# Substitutions in a minibinder against methylglyoxal synthase

The target was methylglyoxal synthase from *Dehalococcoides mccartyi*, an enzyme that converts dihydroxyacetone phosphate to methylglyoxal. The site considered here spans several strands and the helices and loops beside them, with a mix of hydrophobic and charged side chains.

Target sequence: MEEPKITLGLIAHNNCKKDMVHLIQAYAHLMKGHHLIATKSTGELIRKHTGLPVILKESGPDGGELQLGGFVASGIIKAVIFLRDPLKRKSHEPDVTALMRVCDAHNIPLATNRATAACVLHTVLFHPDKLEDMPPKESDDDP

Starting binder, 75 residues: SLADGRIYVKPEAKDKEELEHAIEEARLAIGLYTDWLNSPKGKRQPKADQDRARRHRAEIEASLRRLERERRRRQ

Co-folded model of the target and the binder:
């Protein structure tokens, strides 16, 4: 029986990195069946506190969010957790919009707060079949 | 228009810690592309996208061989 590994995209604003670590720590013993891709500083912190292997991309200012979007567009990333600081409304708004558009276009779950992120993690770990989403090629009819 | 989902592995390392990190990154990336290419979702992707992933994996495999050779030299 093929058991596909799920690749999860992870990014957090500085004030949300502890929340990200706490969420991943709560499920760390169950994450070894899956791949993690994160922006540099987020991923380094997850590695440090959990010991989980994480593929690191550039930091947000160096294009890390766009790199994650590329993995979403190619079908590699199956779900994204992007914990953002709501009090920093303008610092990363274009990044959230761009990532949201790519996730929407490819029908990929995007969690932008802790409660939704917990739901996404639960689905990844216990119901990964629900993350087998629609093929992205059928949206090629868009102009 | 969007990035190809390419993973870049640094080909050089200043010290032993950076070298071990680069080797680990390369191994993780190779595993990711391999698992994706063998998955039902990856197999449903266009052939061009699958071929691109194989090219990226091959580039990383070459980098890994160089990094492993360097690690042996430093030991």
């Amino acid at each position: 029986m093929e058991e596909p590994k799920i690749t999860l995209g992870l990014i957090a604003h500085n004030n949300c990195k502890k929340d990200m670590v706490h969420l991943i720590q709560a499920y760390a013993h169950l994450m070894k069946g899956h791949h993690l891709i994160a922006t540099k500083s987020t991923g380094e912190l997850i590695r440090k506190h959990t010991g989980l292997p994480v593929i690191l991309k550039e930091s947000g200012p160096d294009g890390g969010e766009l790199q994650l979007g590329g993995f979403v567009a190619s079908g590699i990333i199956k779900a994204v957790i992007f914990l953002r600081d709501p009090l920093k409304r303008k610092s990363h708004e274009p990044d959230v919009t761009a990532l949201m558009r790519v996730c929407d276009a490819h029908n990929i779950p995007l969690a932008t707060n802790r409660a939704t992120a917990a739901c996404v993690l639960h689905t990844v770990l216990f119901h990964p079949d629900k993350l087998e989403d629609m093929p992205p090629k059928e949206s090629d009819d868009d102009p | 228009s969007l990035a190809d989902g390419r993973i870049y592995v640094k080909p050089e390392a200043k010290d032993k810690e950076e070298l071990e990190h680069a080797i680990e990154e390369a191994r993780l990336a190779i595993g990711l592309y391999t698992d994706w290419l063998n998955s039902p979702k990856g197999k449903r992707q266009p052939k061009a996208d699958q071929d691109r992933a194989r090219r990226h994996r091959a580039e990383i495999e070459a980098s890994l061989r160089r990094l492993e050779r360097e690690r042996r030299r430093r030991q």

All structures and binding outcomes below were computed, not measured. Each variant was made from the running best and compared with it, beginning with a design that could not be placed reliably on the target.

## Leu28 to Arg

Changing Leu28 to Arg, in the binder's first helix, lowered predicted affinity. Neither version had a reliable pose, so no contacts explained the cost of replacing a hydrophobic side chain with a charged one.

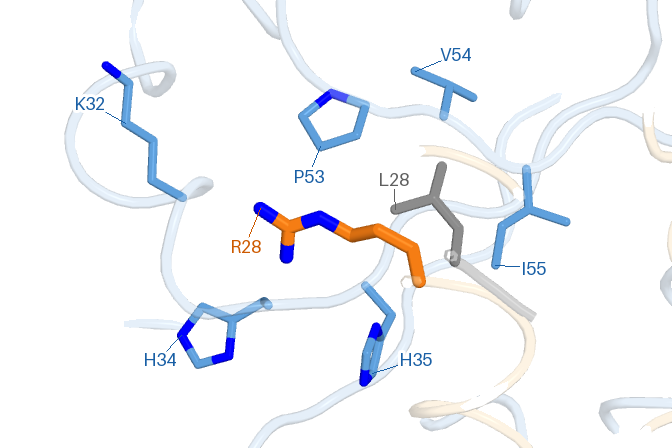
Leu28 to Arg near target His35, Pro53 and Ile55, with the old side chain gray, the new one orange and target residues blue. Throughout, dashed lines are the polar contacts of just the one model drawn; the text counts only contacts that most of the models share.

## Leu32 to Phe

With Leu32 to Phe, a turn further along, predicted affinity fell. The ring added bulk and rigidity, but the binder's placement remained too uncertain to identify a cause.

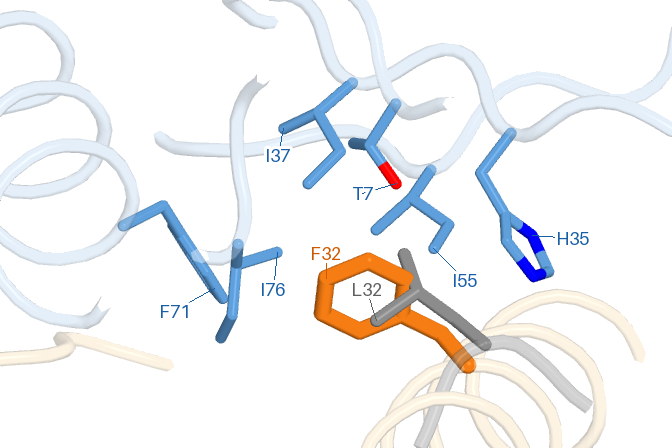
Leu32 to Phe near target Thr7, His35, Ile55, Phe71 and Ile76.

## Trp36 to Tyr

Predicted affinity rose with Trp36 to Tyr, also in the first helix. A defined pose emerged, with the tyrosine lying against target Gly75 and Ile76 and hydrogen bonding to the backbone of target Ser74. The smaller ring may have fitted this loop more easily than the indole. This variant became the running best.

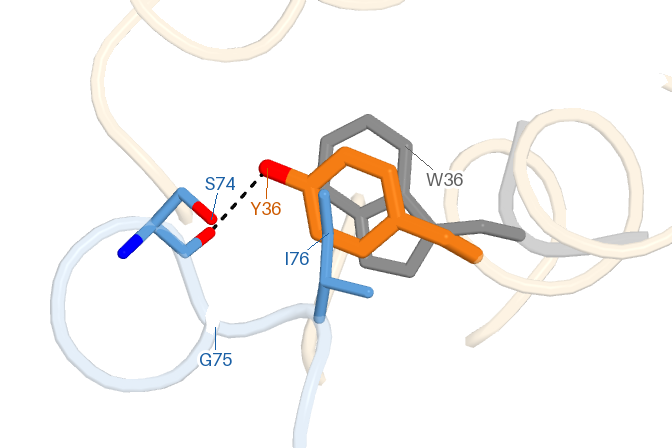
Trp36 to Tyr beside target Ser74, Gly75 and Ile76.

## Gly5 to Met

Gly5 to Met, in the binder's N-terminal loop, caused a large fall in predicted affinity. The glycine had only grazed target Phe71 and Ile76, yet with methionine the pose became uncertain. The loop may have needed glycine's flexibility or small size.

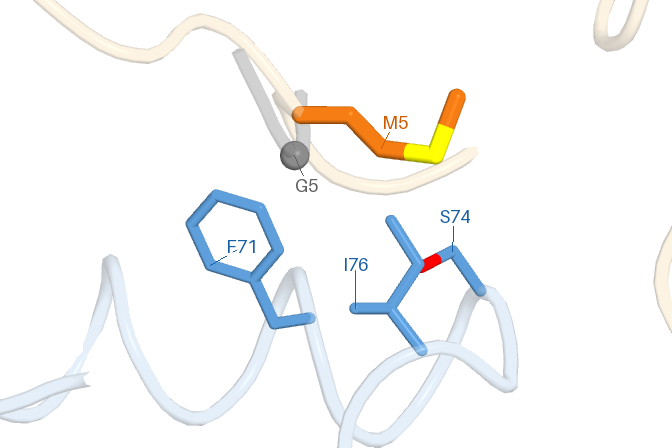
Gly5 to Met near target Phe71, Ser74 and Ile76.

## Glu25 to Gln

When Glu25 in the first helix was changed to Gln, predicted affinity rose sharply. The glutamate had formed a salt bridge with target Arg47. The glutamine instead hydrogen bonded to the backbone of target Val54 and Leu56 and rested against Ile55 and Leu56. Binder Glu24 took over the salt bridge, and binder Lys41 met target Gly75.

Unlike a carboxylate, an amide can both donate and accept hydrogen bonds, which probably suited the exposed strand edge. The substitution was carried forward.

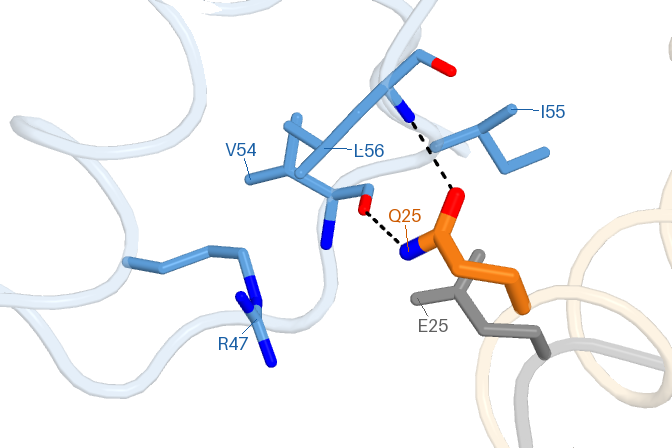
Glu25 to Gln with target Arg47, Val54, Ile55 and Leu56.

## Glu24 to Tyr

Glu24 to Tyr, at the neighboring position, sent predicted affinity steeply down. The ring lay against target Arg47 and Pro53, but the salt bridge was gone. Binder Gln25 gave up its bond to target Val54 and gained one to Arg47, while binder Lys41 left target Gly75. Aromatic packing apparently could not replace the charge pair.

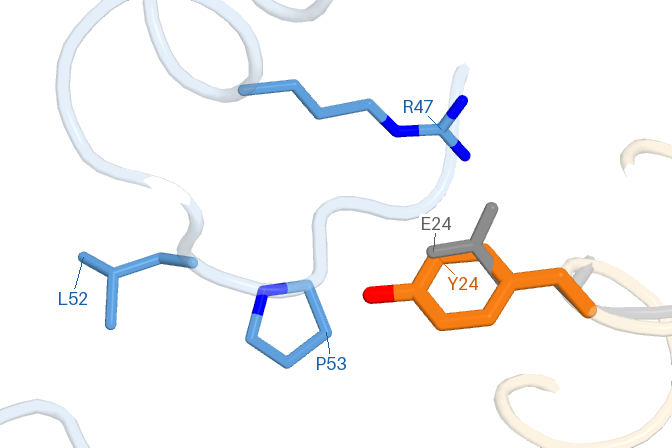
Glu24 to Tyr beside target Arg47 and Pro53.

## Gly5 to Gln, Arg6 to Ala and Asp49 to Met

Combining Gly5 to Gln and Arg6 to Ala in the loop with Asp49 to Met in the third helix reduced predicted affinity. Gln5 contacted target Phe71, Ser74 and Ile76, more than glycine had. Ala6 kept the backbone hydrogen bond to target Lys57, and Met49 touched target Ser74 as aspartate had. These contacts did not explain the fall, and no single substitution could be blamed.

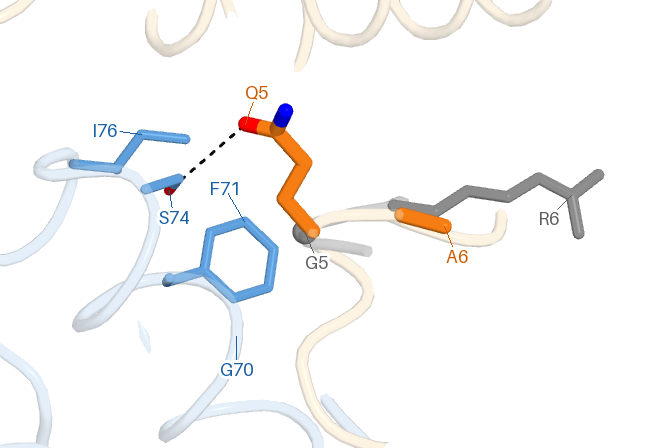
Gly5 to Gln and Arg6 to Ala near target Gly70, Phe71, Ser74 and Ile76.

## Asp49 to Asn

Predicted affinity was essentially unchanged by Asp49 to Asn. Where aspartate had rested against target Ser74, asparagine just brushed Ala73 and Ser74. Neither the charge nor the closer contact seemed important, and the running best stayed as it was.

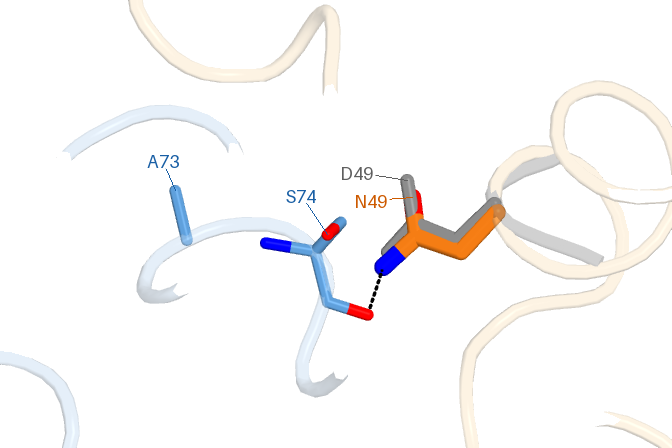
Asp49 to Asn beside target Ala73 and Ser74.

## Glu24 to Lys

The charge reversal Glu24 to Lys produced a large drop in predicted affinity. A positive group now sat close to target Arg47 in place of the salt bridge, and binder Gln25 again lost its bond to target Val54. Together with the tyrosine result, this suggested that the acid both paired with Arg47 and helped keep Gln25 in position.

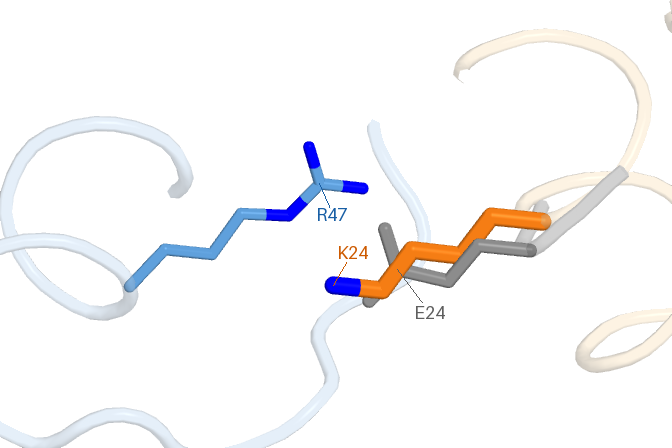
Glu24 to Lys beside target Arg47.

## Tyr36 to His

Tyr36 to His left predicted affinity about level. Histidine still covered target Gly75 and Ile76 but lacked the hydrogen bond to Ser74. A modest ring against this loop therefore seemed to matter more than the hydroxyl. Tyrosine was retained.

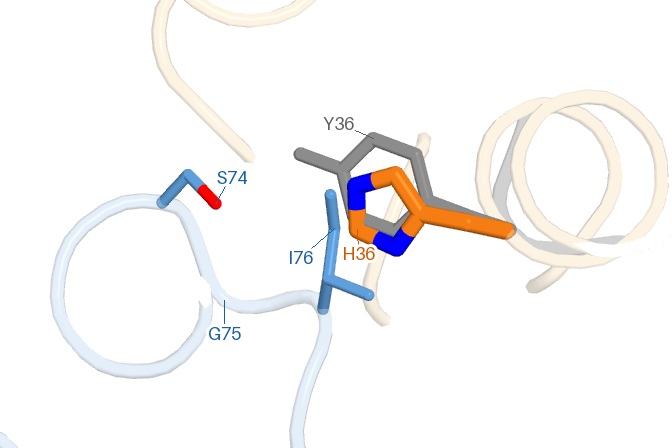
Tyr36 to His with target Ser74, Gly75 and Ile76.

## Gly5 to Ser, Gln25 to Thr and Lys41 to Glu

Predicted affinity fell when Gly5 to Ser, Gln25 to Thr and Lys41 to Glu were made together. Ser5 contacted target Phe71, and binder Asp4 gained a salt bridge to target Lys57. However, Thr25 lost the strand hydrogen bonds and only skimmed target Arg47, whose salt bridge with binder Glu24 disappeared. In the second helix, Glu41 traded lysine's packing against target Gly75 for glancing contacts with Gly75, Lys78 and Glu132. The lost polar bonds were a plausible cause, though this variant could not separate the substitutions.

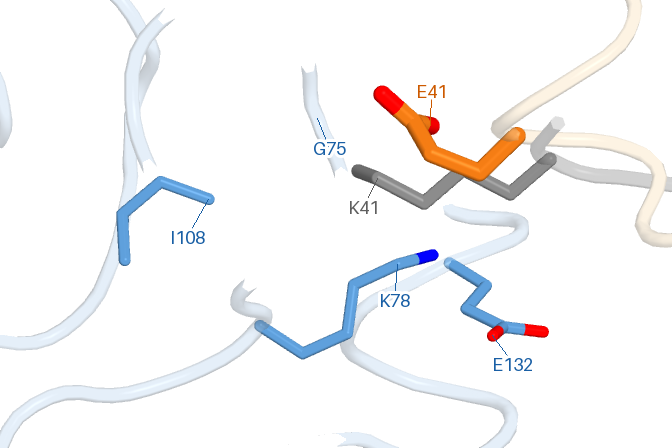
Lys41 to Glu near target Gly75, Lys78 and Glu132.

## Leu28 to Ile

Leu28 to Ile lowered predicted affinity substantially. Leucine had nestled against target Pro53 and Ile55, whereas its isomer left the binder without a reliable pose. Isoleucine branches closer to the backbone and favors helices less, so shape probably mattered as well as hydrophobicity.

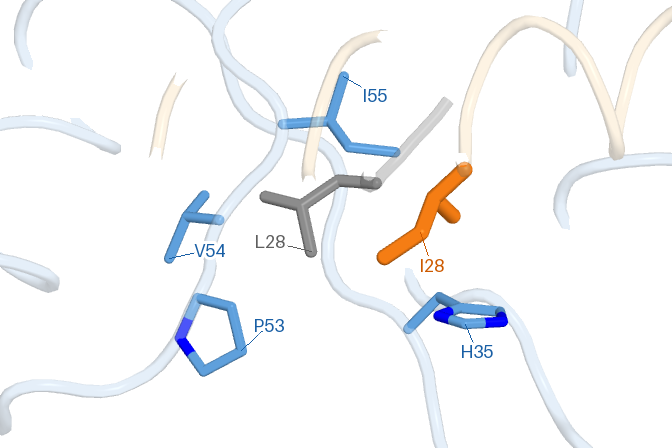
Leu28 to Ile near target His35, Pro53 and Ile55.

## Asp35 to Gln

A steep fall in predicted affinity followed Asp35 to Gln in the first helix. Aspartate had made a salt bridge to target Lys5 and had both packed against and hydrogen bonded to target His35. With glutamine the pose was no longer dependable, suggesting that these partners favored a short, charged side chain.

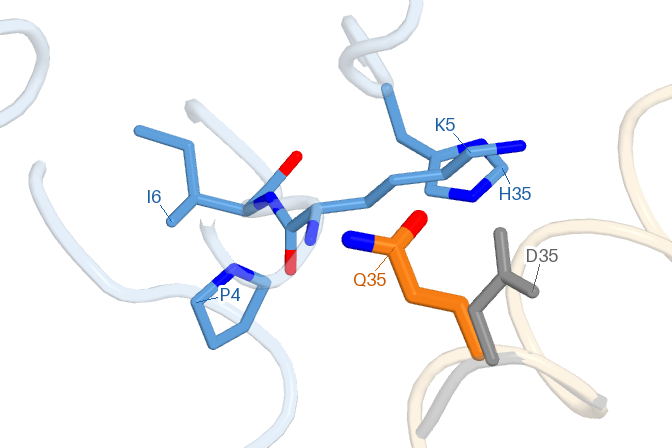
Asp35 to Gln near target Lys5 and His35, with the variant laid onto the earlier design's pose.

## Gln25 to Thr

On its own, Gln25 to Thr decreased predicted affinity. Threonine, probably too short to reach the backbone of target Val54 and Leu56, made only a faint contact with Arg47. Binder Glu24 lost its salt bridge as well. This substitution could thus have accounted for the fall in the earlier combination containing it.

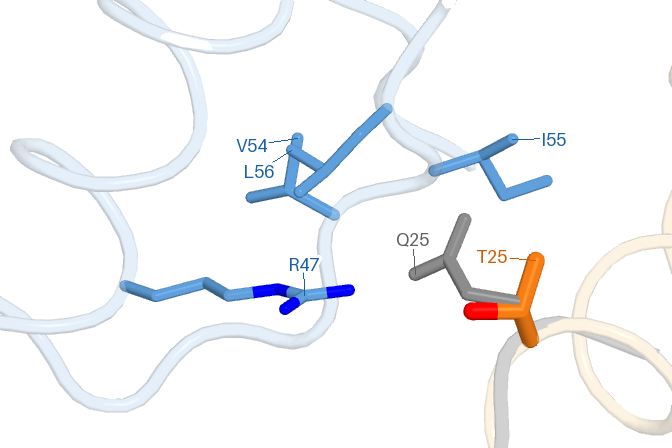
Gln25 to Thr with target Arg47, Val54, Ile55 and Leu56.

## His21 to Phe, Leu32 to Met and Asp49 to Asn

Together, His21 to Phe, Leu32 to Met and Asp49 to Asn raised predicted affinity. In the first helix, Phe21 settled against target Arg47 and Leu56, which histidine had scarcely reached. Met32 kept leucine's contacts with target His35, Ile55 and Ile76 and extended to Thr7 and Phe71. Its flexible chain may have followed this surface better than leucine or the phenylalanine tried earlier. Asn49 again only brushed the target, and binder Lys41 lost contact with target Gly75.

Since Asp49 to Asn alone had been neutral, the gain probably came from position 21, position 32 or both. All three were carried into the running best.

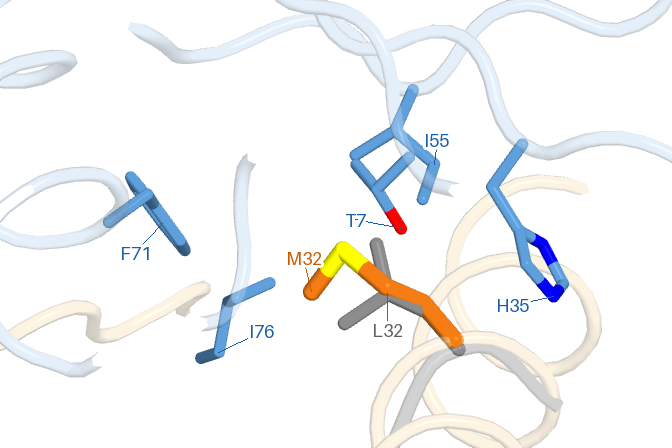
Leu32 to Met among target Thr7, His35, Ile55, Phe71 and Ile76.

## Gln25 to Thr, Leu28 to Ile and Asn49 to Glu

The combination of Gln25 to Thr, Leu28 to Ile and Asn49 to Glu cut predicted affinity sharply. The pose shifted: Thr25 left the strand backbone for target Pro53, Ile28 touched target His35 as well as Pro53 and Ile55, and Glu49 had no lasting partner. Binder Glu24 lost its salt bridge, and binder Asp35 lost its hold on target Lys5 and its hydrogen bond to His35.

New contacts from binder Arg6 to target Glu58 and from binder Tyr8 to target Lys40 did not compensate. The substitutions at 25 and 28 had each been unfavorable alone, so both probably contributed.

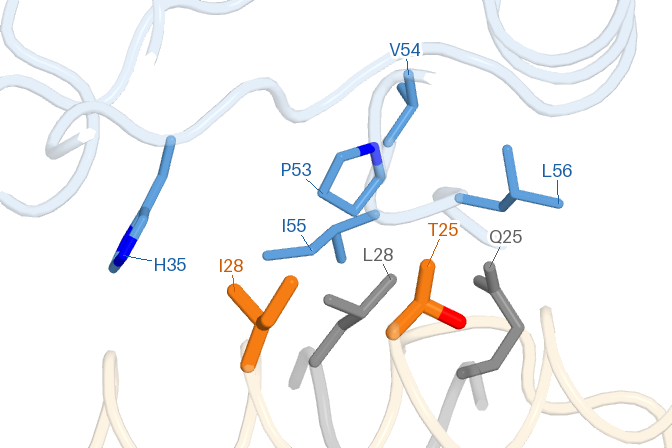
Leu28 to Ile and Gln25 to Thr near target His35, Pro53, Val54, Ile55 and Leu56.

## Gln25 to Ala

With Gln25 to Ala, predicted affinity fell a long way. Alanine could not make the amide's hydrogen bonds and kept no consistent target contact. Binder Met32 lost target Phe71, binder Arg6 moved from target Lys57 to Glu58, and binder Tyr8 met target Lys40. These distant changes suggested that Gln25 helped align the whole interface.

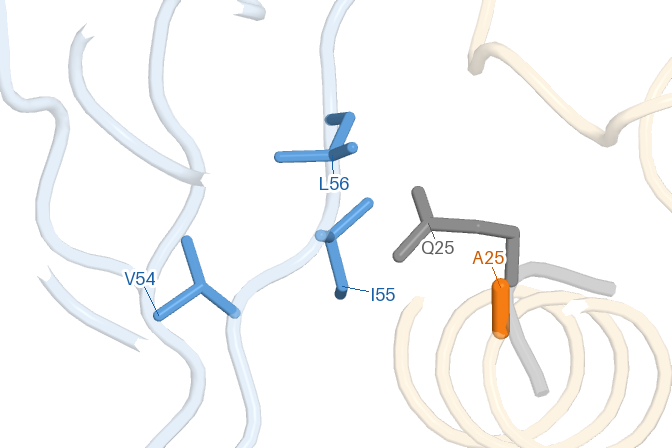
Gln25 to Ala beside target Val54, Ile55 and Leu56.

## What this target wants from a binder

The best design overall carried His21 to Phe, Glu25 to Gln, Leu32 to Met, Trp36 to Tyr and Asp49 to Asn. Its predicted affinity was far above that of the start, and its interface was modelled with confidence.

Final sequence: SLADGRIYVKPEAKDKEELEFAIEQARLAIGMYTDYLNSPKGKRQPKANQDRARRHRAEIEASLRRLERERRRRQ

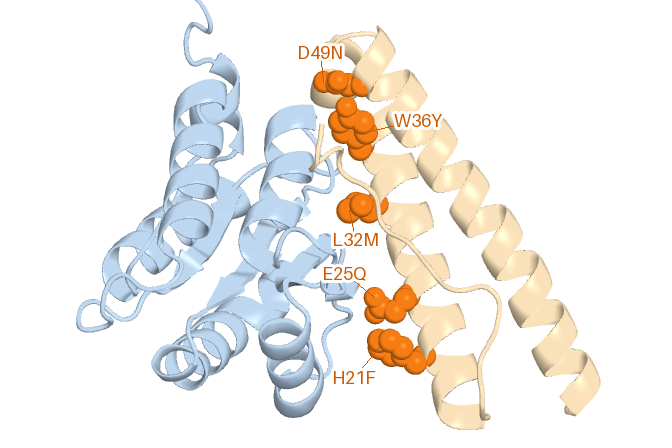
The final complex, with the target pale blue, the binder pale orange and side chains that differ from the start as orange spheres.

The predictions favored an interface carried by the binder's first helix, with polar anchors flanking a hydrophobic center. Those anchors were an acid at 24 for target Arg47, glutamine at 25 for the backbone of target Val54 and Leu56, and aspartate at 35 beside target Lys5 and His35.

For packing, they favored leucine at 28 against target Pro53 and Ile55, and a modest ring, tyrosine or histidine, at 36 against target Gly75 and Ile76. Phe21 and Met32 were supported only jointly. Binder Leu2, Arg6, Ile7 and Tyr33 added contacts that were never tested individually, while position 49 accepted either aspartate or asparagine.

The predictions argued against removing the negative charge at 24 or 35, placing an acid or a short side chain at 25, and using isoleucine or arginine at 28. Every variant that replaced Gly5 also had lower predicted affinity, although only methionine was tried alone. Extra contacts did not pay when the polar anchors were lost.